Biochemist: A tyrosine sits amid the helical face of our target, an SRPBCC domain-containing protein from Myxococcota. What lies against it?

Target: MIDDSLFVARGEDLPPVVHEVIVPTDRFAAFRALATEEGLEAWLERKSLVDLRIGGAYEIYFDSEKAPGLRGSEGCQILAYVPGEMLAVSWNAPPSLPVAREKRAWAVFSFAEVEAKKTKVKVTHLGLGHDGEWPQVRTYFERAWPMFLRELAEHFAKSSA

Starting minibinder: SVKDLSKKDQWRIFEGKMGVIATLHRIADSLKAQGADPKAVEAVEKAIEAVYAANDEYLESLK

Predicted starting complex, target first:
């Protein structure tokens, strides 16, 4: 069951963070790279807990050397998905922003074929509050999402060579 | 050369700089709440800007 009590108040959000990249693979392979434990590990080289169902866990452990709860996206969940088209997940703030980290925003990944074996992967990160640590959360992800998406694209570029 | 670092280490450097920024924000907020000299607050705010600039240069160097 999705726990929506952690989401920030609607209607007063900062503008979303939006980034995209072209990934040299088909949209189903790109989707699996974000929606499965095996897919994430192949390019992030990090462990995760992913249960691909609405309300299932979506936890990527970006730094497994940290204490539990400080490793990554602990407590985040799949909100919706359409294989090869979109994956929506709740998303938390980094451990350096602990007050915002107690709440949830959400990220929507969309996948669109732009030509054979080229998929536009777009992240739209929404639900960012307007006060407290939320401006820093937005600024963090303005920088983090491009780096994340570039690593995804680089992974498939090496595989297609 | 930072491009030779593992992806994990590249992210740790980025996250470290963002953590410094978060700490400086808390320091600036504490100084404001205590009624500190505005010049002390300004100095912390300028440090925040400098760390953002350094982190942006670092991120650019990874491209």
């Amino acid at each position: 069951m999705i726990d929506d009590s952690l989401f920030v108040a609607r209607g007063e959000d900062l503008p979303p963070v939006v980034h995209e990249v072209i990934v040299p693979t088909d949209r189903f392979a790109a989707f699996r790279a974000l929606a499965t434990e095996e897919g994430l590990e192949a390019w992030l080289e990090r462990k995760s807990l992913v249960d691909l169902r609405i309300g299932g866990a979506y936890e990527i452990y970006f730094d497994s050397e940290k204490a539990p709860g400080l490793r990554g996206s602990e407590g985040c969940q799949i909100l919706a998905y359409v294989p090869g088209e979109m994956l929506a997940v709740s998303w938390n703030a980094p451990p350096s922003l602990p007050v915002a980290r107690e709440k949830r925003a959400w990220a929507v990944f969309s996948f669109a074929e732009v030509e054979a074996k080229k998929t536009k992967v777009k992240v739209t990160h929404l639900g960012l509050g307007h006060d407290g640590e939320w401006p820093q959360v937005r600024t963090y992800f303005e920088r983090a999402w491009p780096m994340f998406l570039r690593e995804l694209a680089e992974h498939f570029a090496k595989s297609s060579a | 050369s930072v491009k030779d670092l593992s992806k994990k280490d590249q992210w740790r450097i980025f996250e470290g700089k963002m953590g410094v920024i978060a700490t400086l924000h808390r320091i600036a907020d504490s100084l404001k709440a205590q009624g500190a000299d505005p010049k002390a607050v300004e100095a912390v705010e300028k440090a925040i800007e400098a760390v953002y600039a350094a982190n942006d240069e670092y991120l650019e160097s990874l491209k």

Structural biologist: That is target Tyr140, met by Phe14, Glu15 and Met18 from the binder's first helix. The second helix lies along target Arg143. Every structure and binding effect here is computed, not measured. Mutations are always in the binder, and the partners I name are the target's.

Biochemist: The first trial pairs His25Tyr with Leu62Phe. His25 rests on Gln136, while Leu62 grazes Met147 and Arg150. What happens?

Structural biologist: The pair scores far below the start, with no reliable placement on the target. Both side chains grow, so crowding is possible.

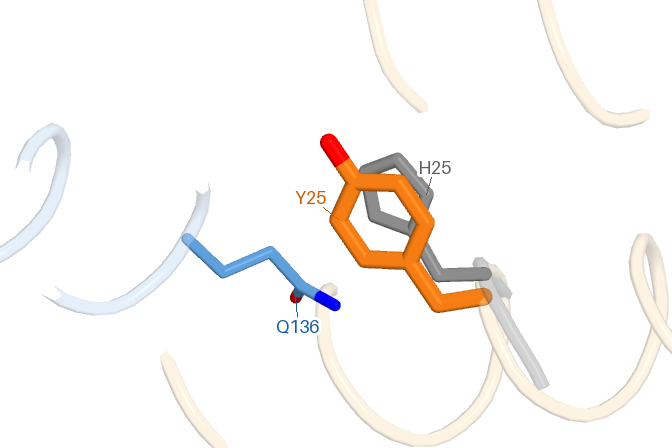
His25Tyr near target Gln136, overlaid on the earlier pose, with the old side chain gray, the new orange and the target blue. In every panel, a dashed line is a polar contact in that particular model; the text follows the consensus of the predictions, so the two can differ.

Biochemist: Trp11 lies against Ala144, Met147, Phe148 and Glu151, also hydrogen-bonding to that glutamate; Met18 touches Tyr140. What about Trp11Phe with Met18Leu?

Structural biologist: They are predicted to be strongly deleterious, and the docking becomes uncertain. Phenylalanine lacks tryptophan's breadth and ring NH, though Met18Leu could also contribute.

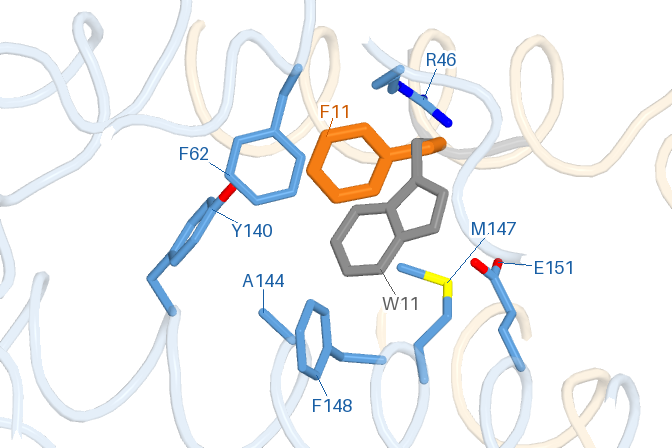
Trp11Phe overlaid near target Ala144, Met147, Phe148 and Glu151.

Biochemist: And Glu15Ser with Leu62Lys? Glu15 hydrogen-bonds to Tyr140, and Leu62 is peripheral.

Structural biologist: The calculation heavily disfavors them and settles on no clear complex. Serine may fall short of the tyrosine, and lysine brings positive charge near Arg150.

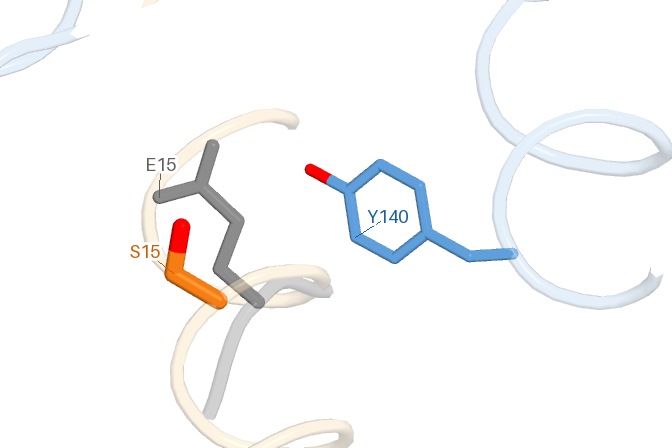
Glu15Ser overlaid near target Tyr140.

Biochemist: Trp11Leu revisits the tryptophan's patch, alongside Leu59Tyr, where leucine contacts Arg143 and Met147. How do they fare?

Structural biologist: Far below the start, without a dependable pose. Both Trp11 replacements are smaller and lose its hydrogen bond, a plausible cause, although neither comes alone.

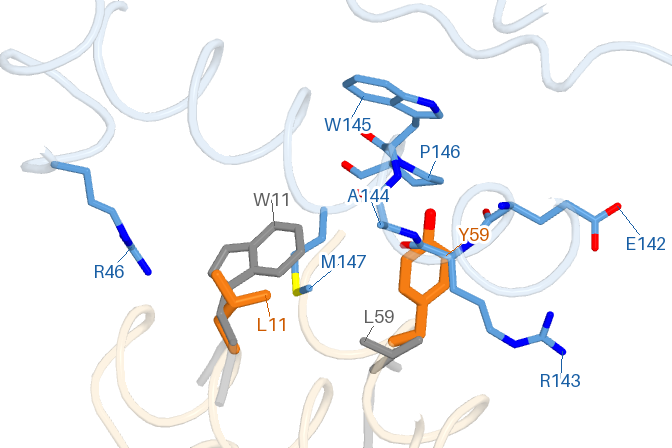
Trp11Leu and Leu59Tyr overlaid near target Arg143, Ala144 and Met147.

Biochemist: What of Ala22Glu and Leu59Ala? Ala22 sits against loop residue Ser96, and Leu59 against Arg143 and Met147.

Structural biologist: Predicted binding diminishes sharply, and the placement is unresolved. Glutamate may not fit by the loop, while alanine gives up hydrophobic surface.

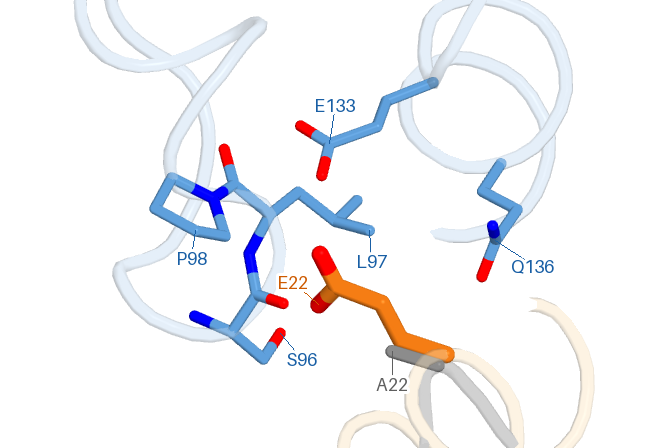
Ala22Glu overlaid near target Ser96, Leu97 and Pro98.

Biochemist: Gln34Leu and Lys46Arg change one residue on each helix, neither steadily touching the target. Any effect?

Structural biologist: They are predicted to be beneficial, and this becomes the running best. The new residues also stay off the target, so contacts don't explain it. Both suit helices and might steady the fold.

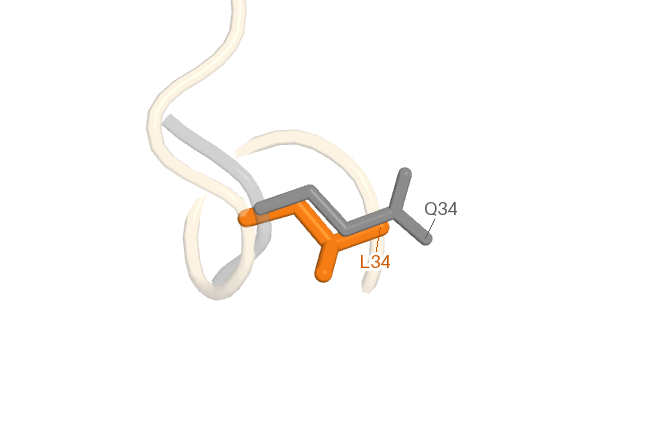
Gln34Leu, with no target residue close enough to draw.

Biochemist: On that background, what do Gln10His and Leu62Val do? Both old residues brush Met147, and Leu62 also Arg150.

Structural biologist: They score far below the running best. His10 still brushes Met147 and Val62 makes a backbone hydrogen bond to Arg150, but binder Lys8 loses its salt bridge to Glu65. That loss, or valine's poor helix propensity, may outweigh the new bond.

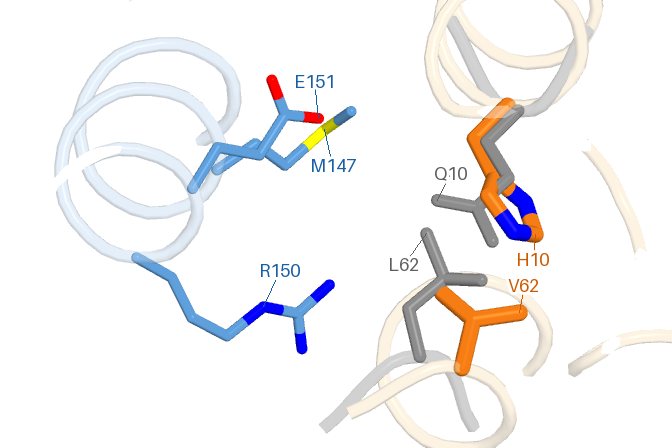
Leu62Val and Gln10His near target Met147, Arg150 and Glu151.

Biochemist: Then Gln10Thr, beside Met147, with Glu15Leu? Glu15 now both leans on Tyr140 and hydrogen-bonds to it.

Structural biologist: The pair is strongly disfavored, with no trustworthy arrangement. Leucine could cover a ring but cannot accept a hydrogen bond, which may matter.

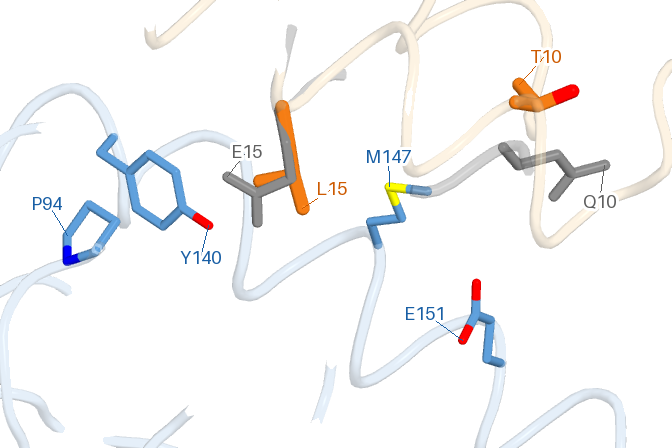
Glu15Leu and Gln10Thr overlaid near target Tyr140 and Met147.

Biochemist: How about Glu15Ile, facing that same tyrosine, plus Lys63Gln at the tail, which skims Arg150?

Structural biologist: Again the calculation predicts a steep loss and cannot place the binder firmly. Removing a positive charge near arginine seems harmless, so I suspect the missing carboxylate.

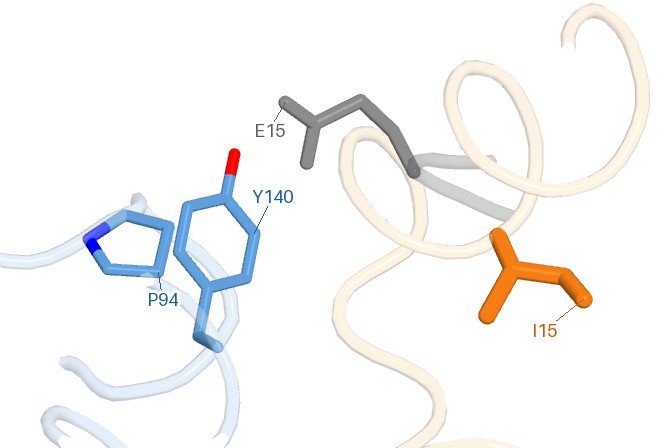
Glu15Ile overlaid near target Pro94 and Tyr140.

Biochemist: Glu15Thr offers Tyr140 a hydroxyl, and His25Asp changes the Gln136 contact. What results?

Structural biologist: They fall far below the running best, their pose undetermined. Serine, leucine, isoleucine and threonine all lack glutamate's reach and charge, a consistent explanation, though each has a companion mutation.

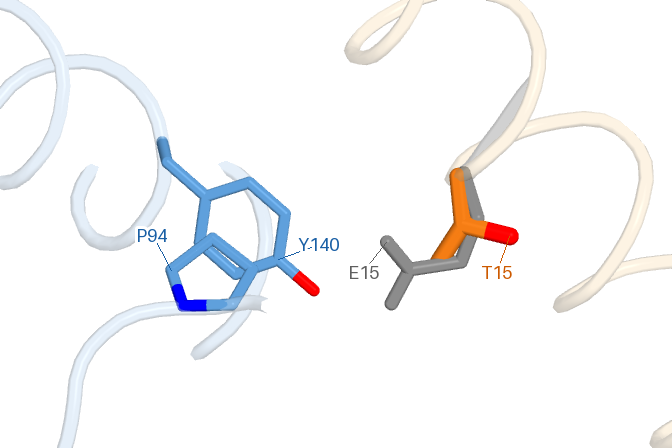
Glu15Thr overlaid near target Pro94 and Tyr140.

Biochemist: Lys8 touches target Arg46 and pairs with Glu65; Ala22 abuts Ser96. What about Lys8Tyr with Ala22Thr?

Structural biologist: These are predicted to be highly deleterious, leaving no credible docking. Tyrosine cannot form the salt bridge, and threonine, like glutamate earlier, may crowd alanine's spot.

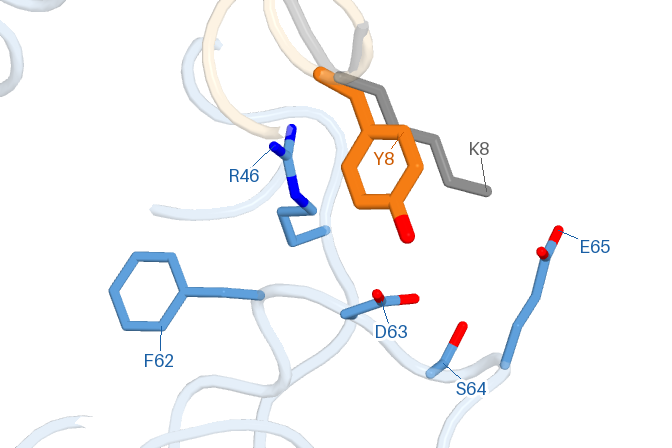
Lys8Tyr overlaid near target Arg46, Asp63 and Glu65.

Biochemist: Tyr52 lies across Thr139 and Arg143. How does Tyr52Trp do with Leu62Val, at the edge near Arg150?

Structural biologist: It scores far lower, and the geometry is uncertain. The larger ring may fit poorly, but Leu62Val also appears in an earlier large loss.

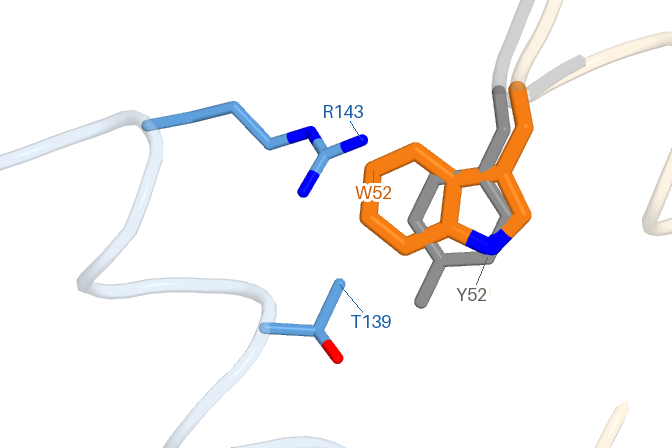
Tyr52Trp near target Thr139 and Arg143.

Biochemist: And at those same two sites, Tyr52Ser with Leu62Tyr?

Structural biologist: They are predicted to diminish binding greatly, with no convincing complex. Serine removes the ring beside Arg143. Perhaps tyrosine's size suits that spot, but both trials also alter Leu62.

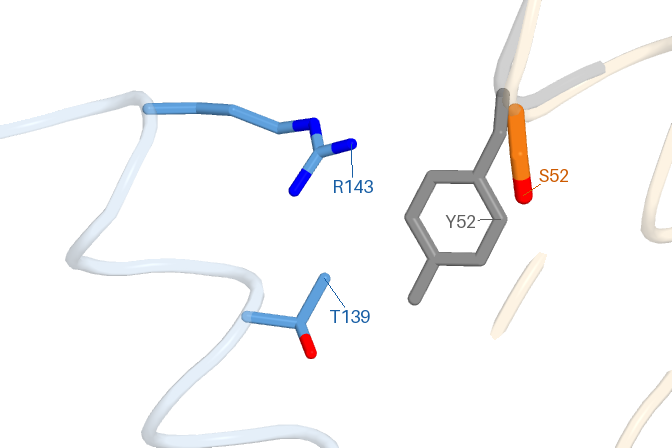
Tyr52Ser overlaid near target Thr139 and Arg143.

Biochemist: Lys7 contacts Glu151 and hydrogen-bonds to the Trp43 backbone; Arg26 bonds to the Ser96 backbone. What follows from Lys7Glu and Arg26Ala?

Structural biologist: The calculation disfavors them by a wide margin and finds no secure pose. Both hydrogen-bond donors go, and Glu151 and Glu154 would probably repel the new glutamate.

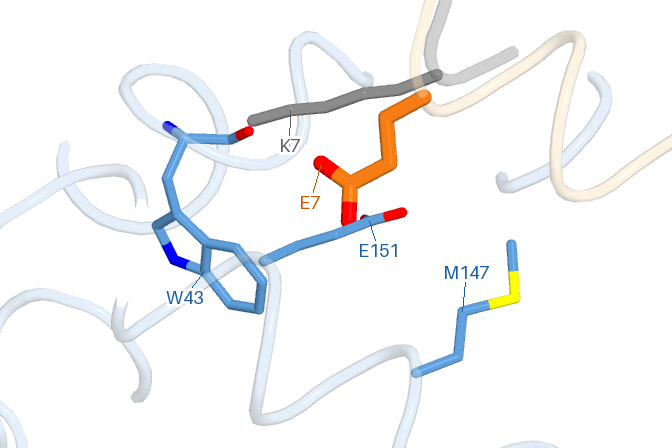
Lys7Glu overlaid near target Trp43, Met147 and Glu151.

Biochemist: What about Lys17Phe and Glu57Lys, one per helix, where neither old residue holds a target contact?

Structural biologist: They score above the running best and replace it. Neither new residue engages the target steadily. Elsewhere, binder Lys7 regains the Glu154 salt bridge it has in the starting design, while Lys8 leaves target Arg46. The benefit may be indirect, and neither mutation can be credited alone.

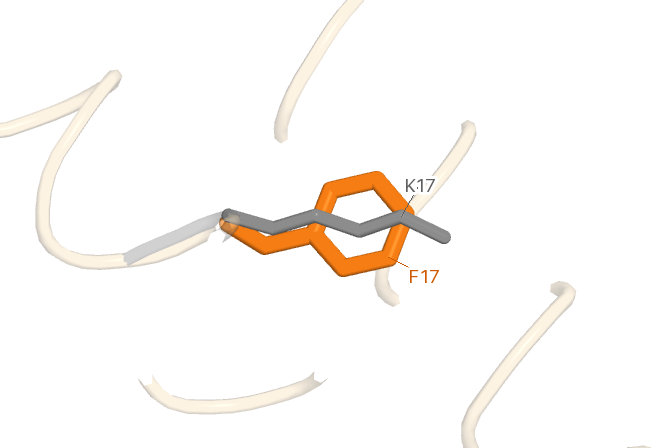
Lys17Phe, with no target residue close enough to draw.

Biochemist: From there, how do Lys8Pro and Arg12Tyr fare? Lys8 forms a salt bridge with Glu65, and Arg12 with both Asp63 and Glu65.

Structural biologist: They are predicted to be deleterious. Pro8 touches target Arg46, but Tyr12 finds no lasting partner. Leaving that acidic loop without its positive partners is the likely cost, and proline may strain the helix.

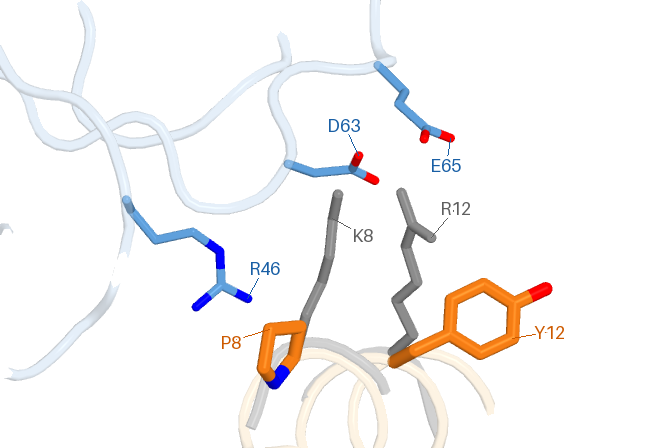
Lys8Pro and Arg12Tyr near target Arg46, Asp63 and Glu65.

Biochemist: Phe14 nestles among Tyr140, Arg143, Ala144 and Met147, while Lys63 sits near the like-charged Arg150. And Phe14Leu with Lys63Arg?

Structural biologist: That scores below the running best. Leu14 keeps only Tyr140 and Ala144; Arg63 touches Arg150, with the charges still alike. Some contacts appear elsewhere, but Lys7 loses Glu154, Ala22 loses Ser96 and Leu59 loses Met147. Leucine probably underfills the site.

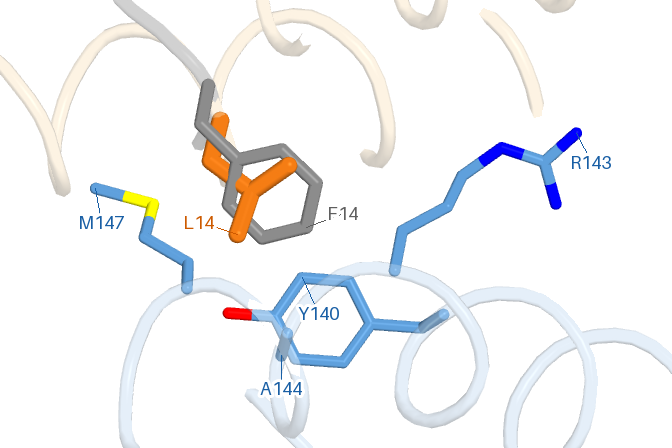
Phe14Leu near target Tyr140, Arg143, Ala144 and Met147.

Biochemist: Ala28Arg and Ala47Glu replace two helical alanines with no regular target contact. What is predicted?

Structural biologist: A large drop. Neither new residue engages the target, and binder His25 and Asn55 even gain hydrogen bonds to Gln136 and Arg143, respectively. The contacts don't account for it; longer side chains might disturb the binder's own packing.

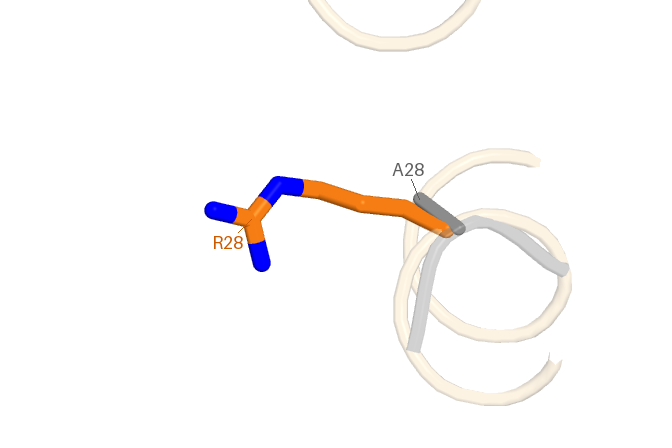
Ala28Arg, with no target residue close enough to draw.

Biochemist: Asn55 lightly touches Arg143, and Asp56 forms a salt bridge with it. What do Asn55Thr and Asp56Ala do?

Structural biologist: They are strongly disfavored by the calculation. The binder adopts another pose, in which neither position holds the target. The lost charge pair may have helped orient the second helix.

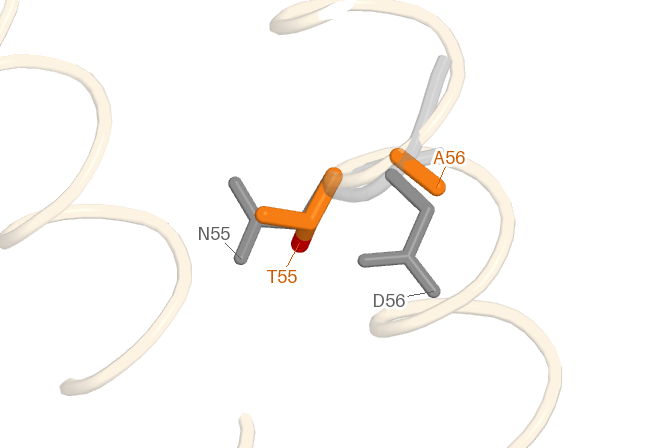
Asp56Ala and Asn55Thr, with the old binder laid onto the new pose and no target residue close enough to draw.

Biochemist: Which design comes out best overall?

Structural biologist: The one carrying Gln34Leu, Lys46Arg, Lys17Phe and Glu57Lys. It scores far above the start, with a confidently predicted interface, although none of these residues steadily contacts the target.

Final design: SVKDLSKKDQWRIFEGFMGVIATLHRIADSLKALGADPKAVEAVERAIEAVYAANDKYLESLK

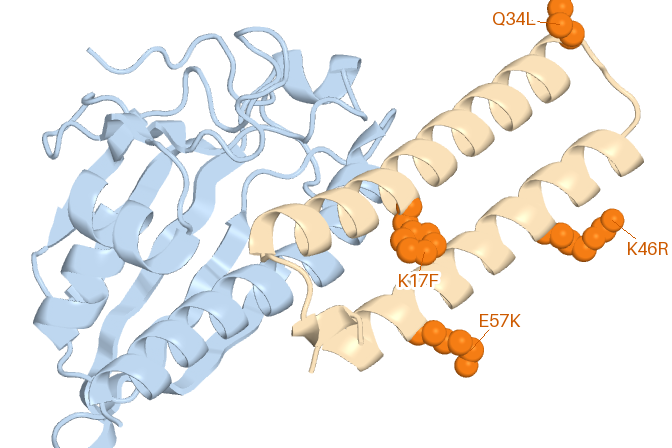
The final complex, target pale blue and binder pale orange, with side chains that differ from the start as orange spheres.

Biochemist: So what does this target want from a binder?

Structural biologist: With the caveat that every mutation is paired, the predictions favor large aromatics, binder Trp11 and Phe14, over the patch around target Ala144 and Met147. Target Tyr140 suits a long hydrogen-bond acceptor, Glu15, with Met18 alongside. Target Arg143 is best flanked by the binder's Tyr52 ring, hydrophobic Leu59 and acidic Asp56.

Around that center, they favor positive Lys7, Lys8 and Arg12 facing the target's acidic residues, small Ala22 and the donor Arg26 at target Ser96, and His25 at target Gln136. They argue against shrinking the aromatics, removing charge partners, crowding the loop or assuming that peripheral positions such as Leu62 are free to change. The predicted gains come from keeping the contact residues and changing others, though even there bulky replacements for alanine can be costly.